# Side-chain substitutions in a minibinder against ribosomal protein bS16

The target was small ribosomal subunit protein bS16 from Buchnera aphidicola subsp. Baizongia pistaciae.

Target sequence: MVKIRLVRLGAKKRPFYKIVIADSRYPRNGKFIEKIGFFKPLLSIKHPPQICINTLRITHWIKNGAIMSKRVKKLVKIHSYINKKIK

Starting binder: HPIARTLFPALYMLVPAEDDPDMAKEFLRRLEAEMPDADVDPDKREFLQIQRRVIDNAKEGVSDKDLDRLFELTDRIIAKAQ

Predicted structure:
Amino acid sequence: MVKIRLVRLGAKKRPFYKIVIADSRYPRNGKFIEKIGFFKPLLSIKHPPQICINTLRITHWIKNGAIMSKRVKKLVKIHSYINKKIK
Amino acid sequence: HPIARTLFPALYMLVPAEDDPDMAKEFLRRLEAEMPDADVDPDKREFLQIQRRVIDNAKEGVSDKDLDRLFELTDRIIAKAQ
């Protein structure tokens, strides 16, 4: 089963996530098929979060049966809401 | 808008809270400090209450119902500030 999930990287106090396509049969902390974005959450209100999602690649994988994890679904929903407000 | 610069990061922070509850709790303290009038603003008060509940139960993540309510509260708070 192919999943779209977050992979945590970065330092203890500066989390950084890759958004990846992975086969659930692969060992954890192991392989992924493709990186389709990243998410750097805020530790401070002064610094906006950084997020990048390759919409063409995520759409392609979803059409081919990939399943978003719960956390990825929430991130995409939040990102979509905020983008609508920022015009 | 200034209040949106506070509210939008709070929405994003709900995602990493599962991995780092201490970071999420610290962020919540700062969020509360940025809305000192929540005692008299019921929309801000409810926003903070939902944030606290989600962070306290971070393993399950935010529900769709709570997230939709946070979006509605965000819209209302921004509209009142304009």

All structures and outcomes here were predicted by computation, not measured in an experiment.

## 1. F71Y + D75W

In binder helix 4, F71 lay against target K77, I78 and Y81, while D75 hydrogen-bonded to Y81 and formed a salt bridge with target K85. The variant came out behind the starting binder in the prediction and was dropped. Y71 touched only Y81, W75 met target I86, and binder L11 and T74 lost Y81. Trading the aspartate's polar contacts for bulk may have been costly, though neither substitution was tested alone.

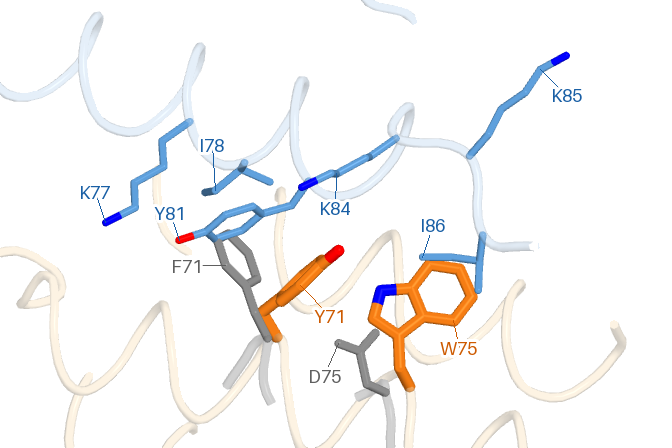
F71Y + D75W, with old side chains in gray, new ones in orange, and target residues including K77, I78, Y81, K85 and I86 in blue. Dashes in these pictures mark polar contacts in a single prediction; the description keeps to bonds found in a majority of the models.

## 2. H1S + D20E

Binder H1 had no steady target contact, and D20, in the loop after helix 1, formed a salt bridge with target R8. This pair came out ahead in the prediction and gave the new parent sequence. S1 made no lasting contact, but E20 kept the bridge, hydrogen-bonded to the target's K13 backbone and rested on its P15. The extra methylene may have eased that reach in this background, although its effect was not isolated.

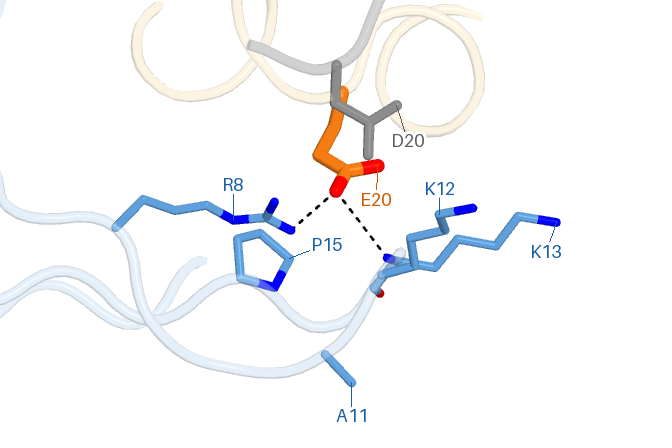
D20E beside target R8, K13 and P15.

## 3. T6A + P9N

In binder helix 1, T6 leaned on target I45, while P9 only grazed I45 and P49. The prediction put the variant ahead, and both substitutions joined the parent sequence. A6 scarcely reached I45, but N9 hydrogen-bonded to the backbone of target S44, I45 and H47. Binder R5 also gained target K46 and P48, and binder D19 paired with target R8. Closer engagement of the target loop around I45 probably helped, since an asparagine amide offers hydrogen bonds that a proline ring cannot.

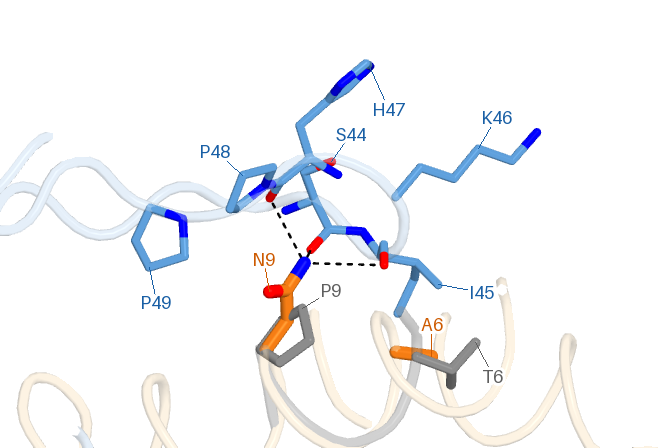
T6A + P9N along the target loop from S44 to P49.

## 4. Y12R + D75L

Y12, in binder helix 1, sat among target F39, P49, I51, I78 and I82 and hydrogen-bonded to H79. Binder D75 held target Y81 and K85. The variant fell far behind in the prediction and was discarded. It could not be placed reliably on the target, so its contacts were unknown. Putting a charge into a largely hydrophobic pocket was a likely cause, perhaps compounded by losing the polar contacts of D75.

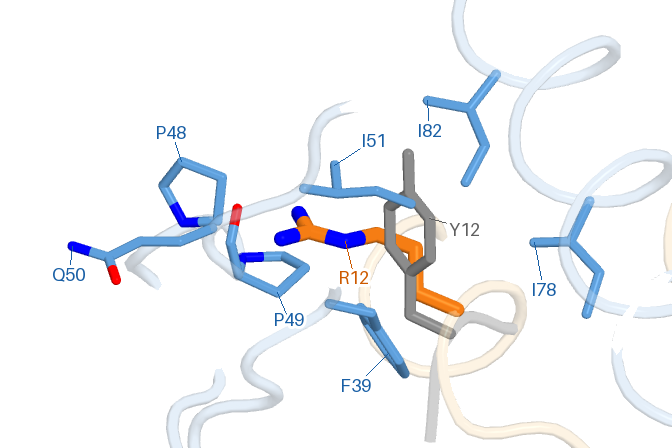
Y12R laid onto the earlier design's pose, among target F39, P49, I51, I78 and I82.

## 5. A10G + Q51M

Neither A10 in binder helix 1 nor Q51 in helix 3 touched the target consistently. The outcome was about level with the parent sequence, which was kept. G10 and M51 also stayed clear of the target, which probably explained the indifference, despite glycine's tendency to loosen helices.

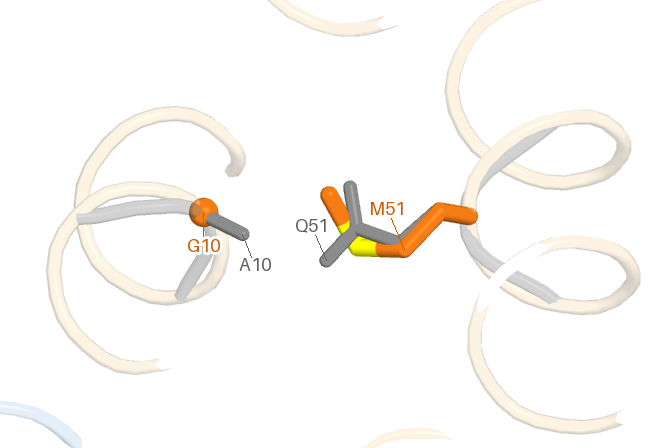
A10G + Q51M, with no target residue near enough to be drawn.

## 6. F27L + R30L

In binder helix 2, F27 covered target L43, S44 and I45, while R30 touched L43 and I45 and hydrogen-bonded to the L43 backbone. The prediction barely moved, and the pair was not adopted. L27 kept the ring's partners, whereas L30 retained only I45. Binder N9 lost its hydrogen bond to I45 as binder A6 gained a backbone bond there. Leucine apparently covered this loop adequately, and the other shifts may have balanced out.

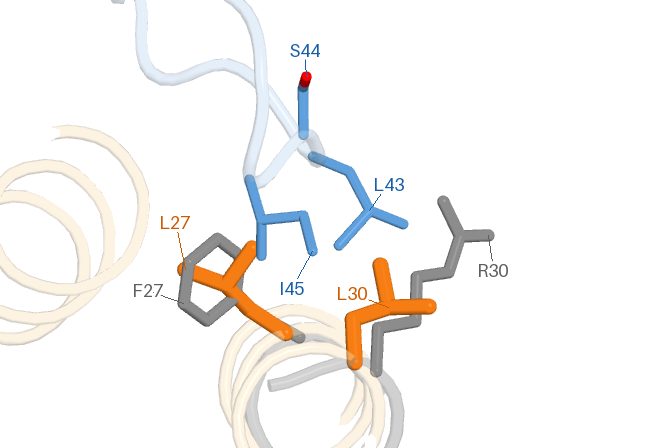
F27L + R30L against target L43, S44 and I45.

## 7. R5Q + K65A

R5, in binder helix 1, lay along target K46 and P48, and K65, in helix 4, had no regular target partner. The variant came out roughly even in the prediction, leaving the parent sequence in place. Q5 kept P48 but lost K46, and A65 remained uninvolved. The contact with K46, between like-charged residues, seemed to contribute little.

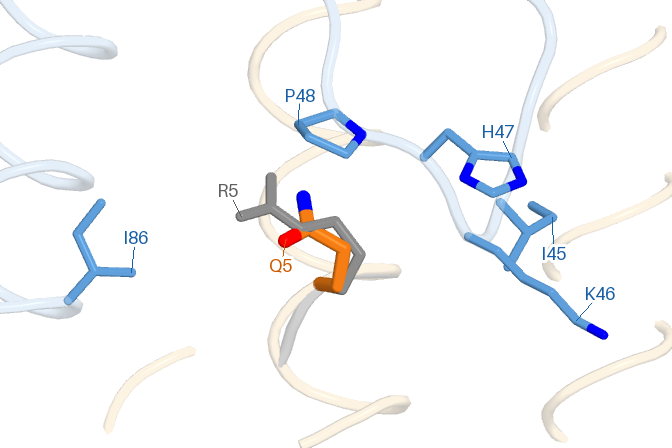
R5Q near target K46, H47 and P48.

## 8. A6I + E20D

Binder A6 only brushed target I45, while E20 engaged target R8, P15 and the K13 backbone. Neither ahead nor behind in the prediction, the variant was set aside. I6 settled against I45, and D20 lost P15 but kept both the R8 salt bridge and the K13 hydrogen bond. Binder D22 gained a bridge to target K12. Either acid thus seemed workable here, a caution against crediting step 2 to glutamate's length alone.

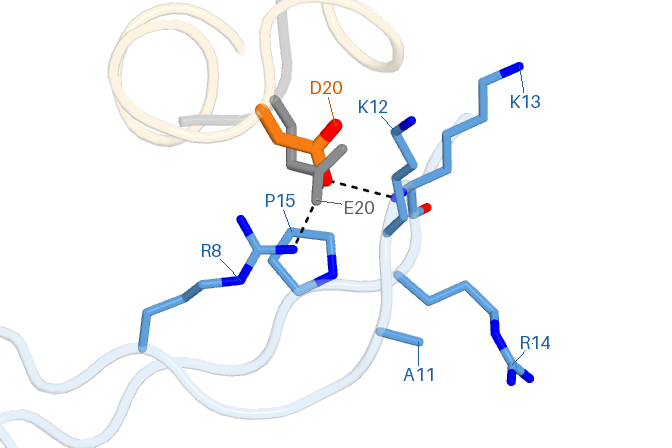
E20D beside target R8, K12, K13 and P15.

## 9. D64N + L67M

In binder helix 4, D64 made only glancing contact with target K77, and L67 rested on K77 and I78. The prediction was essentially unchanged, and the parent sequence stood. N64 remained marginal, while M67 kept leucine's partners and added target K74. The charge at position 64 appeared dispensable, and flexible methionine seemed a fair hydrophobic replacement.

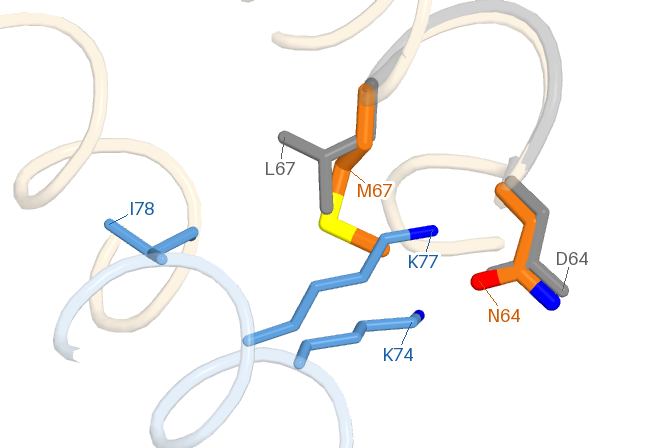
D64N + L67M facing target K74, K77 and I78.

## 10. A6F + T74F

Binder A6 lay at the edge of target I45, and T74, in helix 4, touched target Y81. The pair finished about level in the prediction and was not carried forward. F6 reached target I45 and K46, and F74 spanned target Y81 and K85. However, binder N9 lost its hydrogen bond to target S44, and helix 2 lost some packing on the same loop. The larger rings may simply have exchanged old contacts for new.

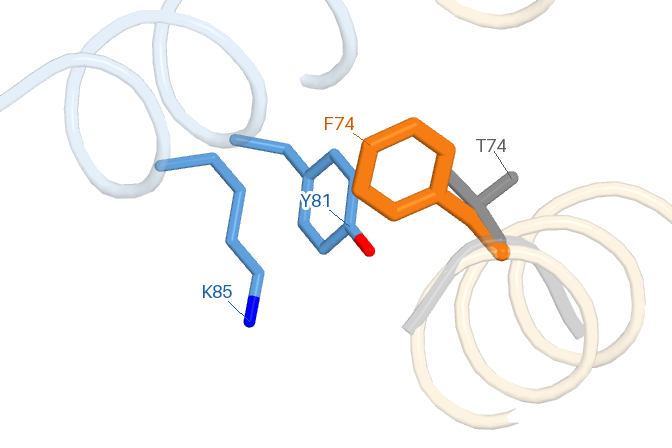
T74F beside target Y81 and K85.

## 11. E26T + D68E

E26, in binder helix 2, touched target L43, and D68, in helix 4, formed a salt bridge with target K77. The predicted result was a near tie, so the parent sequence was retained. T26 still met L43, and E68 still paired with K77. Each replacement presumably supplied what was needed: some nonpolar surface at the first site and a carboxylate at the second.

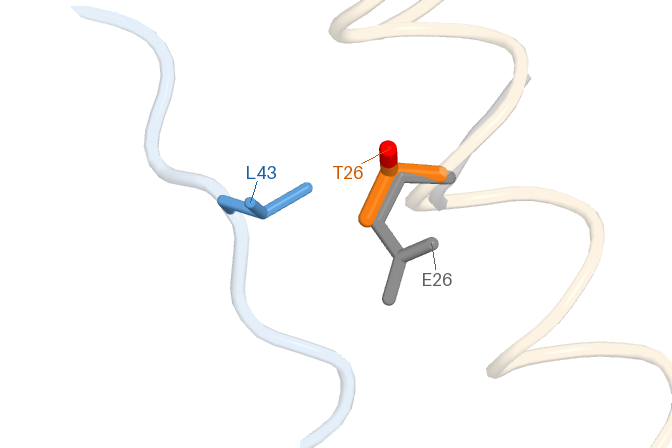
E26T next to target L43.

## 12. M23I + F71I

M23, in binder helix 2, reached target P15, P41, L42 and L43, while binder F71 covered target K77, I78 and Y81. The variant kept pace with the parent sequence in the prediction but did not replace it. I23 touched only target K13 and P15, and I71 only Y81. The contacts did not explain why this thinner packing was tolerated. The result did suggest that D75W was the greater liability in step 1.

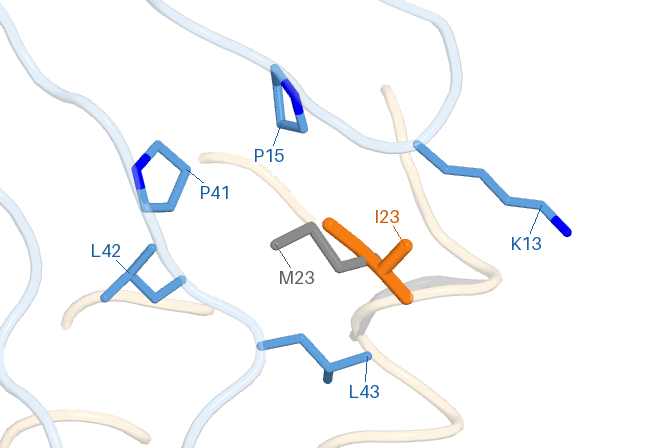
M23I among target K13, P15, P41, L42 and L43.

## 13. N9D + F27I

Binder N9 hydrogen-bonded to the backbone of target S44, I45 and H47, and binder F27 lay over target L43 to I45. The prediction placed this variant far behind, and it was rejected. Both new residues touched target L42 instead, and the distant binder E18 lost its salt bridge to target R71. Aspartate lacks asparagine's hydrogen-bond donor and may have been repelled by backbone carbonyls. Isoleucine, branched close to the main chain, may also have fitted poorly, so the blame could not be assigned.

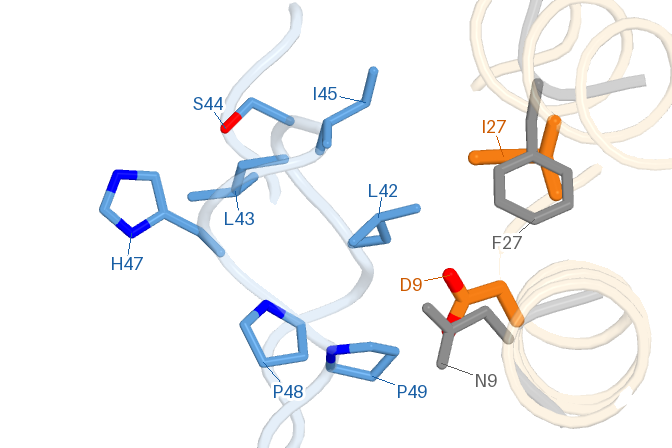
N9D + F27I beside target L42, L43, S44, I45 and H47.

## 14. R5P + P16A

In binder helix 1, R5 touched target K46 and P48, and P16 nestled against target Y17, F39 and P41. The variant came out about even in the prediction and was not kept. P5 retained only K46, and A16 only P41. Proline is often tolerated near the start of a helix, which may have applied at position 5. Why the lost aromatic contacts at position 16 cost so little was unclear.

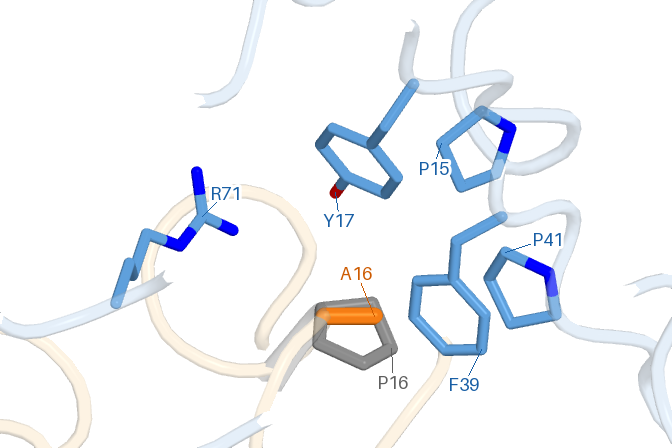
P16A facing target Y17, F39 and P41.

## 15. Y12G + F27Y

Binder Y12 filled the pocket lined by target F39, P49, I51, I78, H79 and I82, and binder F27 covered target L43 to I45. This pair came out far behind in the prediction and was abandoned. G12 hardly reached F39 and P49, Y27 moved onto target L42 and L43, and the binder shifted, its N9 losing hydrogen bonds to target S44 and H47. Together with step 4, this pointed to Y12 as an anchor, although neither step changed it alone.

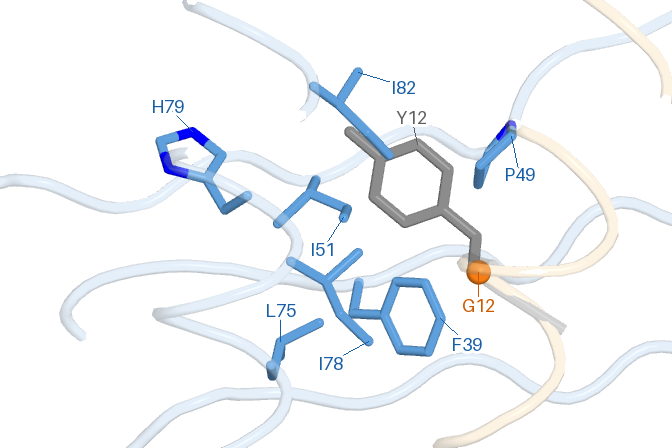
Y12G among target F39, P49, I51, I78, H79 and I82.

## 16. L31I + E34K

L31 and E34, in binder helix 2, both touched target I45. Little separated the variant from the parent sequence in the prediction, and the parent was kept. I31 and K34 both still met I45, although binder Y12 lost target I51. Tolerance of the charge reversal suggested that position 34 contributed mainly through its hydrocarbon stem.

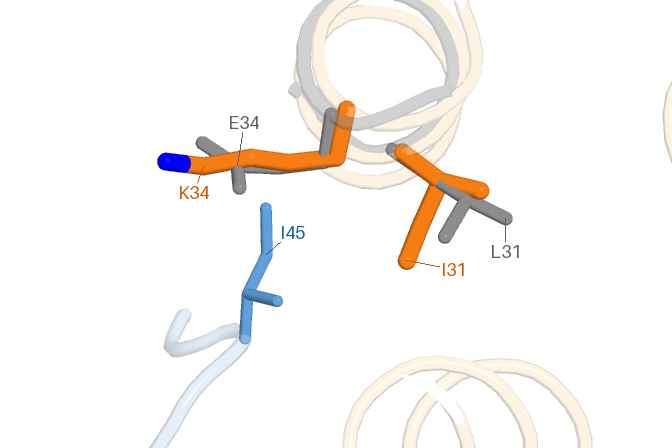
L31I + E34K around target I45.

## 17. N9I + V62L

Binder N9 hydrogen-bonded to the backbone of target S44, I45 and H47, while V62, in a binder loop, met target K74 through packing and a backbone hydrogen bond. The variant came out about level in the prediction and was not adopted. L62 preserved the K74 contacts, and I9 replaced the hydrogen bonds with packing along target S44 to P48. Nonpolar contact apparently compensated, suggesting that holding this loop mattered more than the means of holding it.

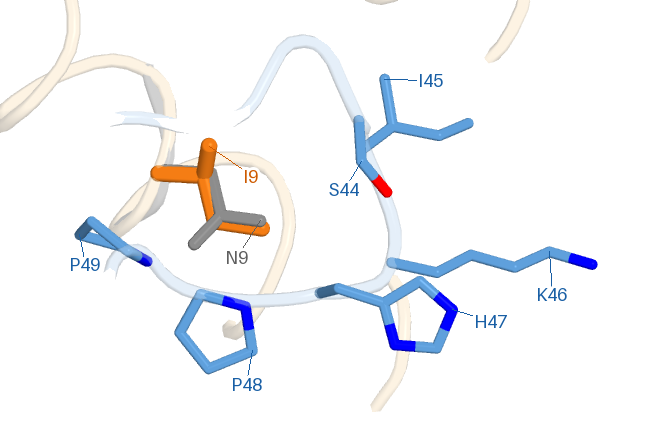
N9I along the target loop from S44 to P49.

## What the predictions favored

The best design carried H1S + T6A + P9N + D20E, from steps 2 and 3. It came out far ahead of the starting binder in the prediction, with a confidently modelled interface.

Final binder: SPIARALFNALYMLVPAEDEPDMAKEFLRRLEAEMPDADVDPDKREFLQIQRRVIDNAKEGVSDKDLDRLFELTDRIIAKAQ

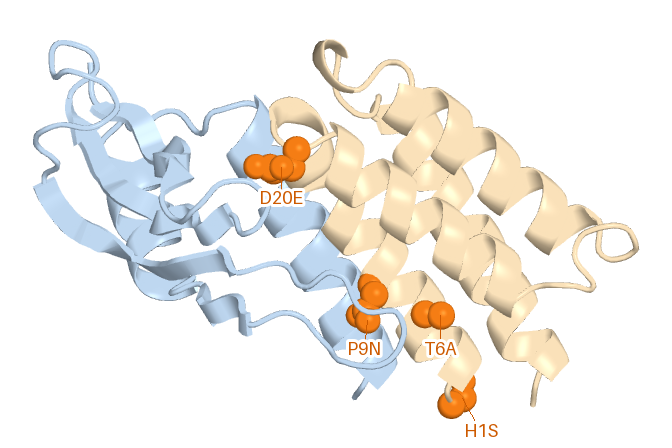
The final complex, with the target in pale blue, the binder in pale orange and the side chains of H1S + T6A + P9N + D20E as orange spheres.

Because substitutions came in pairs, the preferences at single positions remained inferences. The predictions favored a binder anchored by helix 1, with tyrosine at position 12 filling the pocket around target F39, I78 and I82 and hydrogen-bonding to H79. The target loop around I45 was best served by an uncharged residue at binder position 9, either asparagine for hydrogen bonds or isoleucine for packing, supported by phenylalanine or leucine at position 27.

Around this core, binder acids met target bases: positions 18 to 20 faced target R71 and R8, position 68 faced target K77, and D75 held target K85 as well as Y81. Either aspartate or glutamate served at 20 and 68. Binder positions 5, 6, 16, 23, 26, 30, 34 and 74 were among those that tolerated change, and extra bulk at 6 and 74 brought no predicted gain.

The predictions argued against variants that charged or emptied the pocket occupied by binder Y12, combined aspartate at 9 with isoleucine at 27, or replaced D75 with a hydrophobic side chain.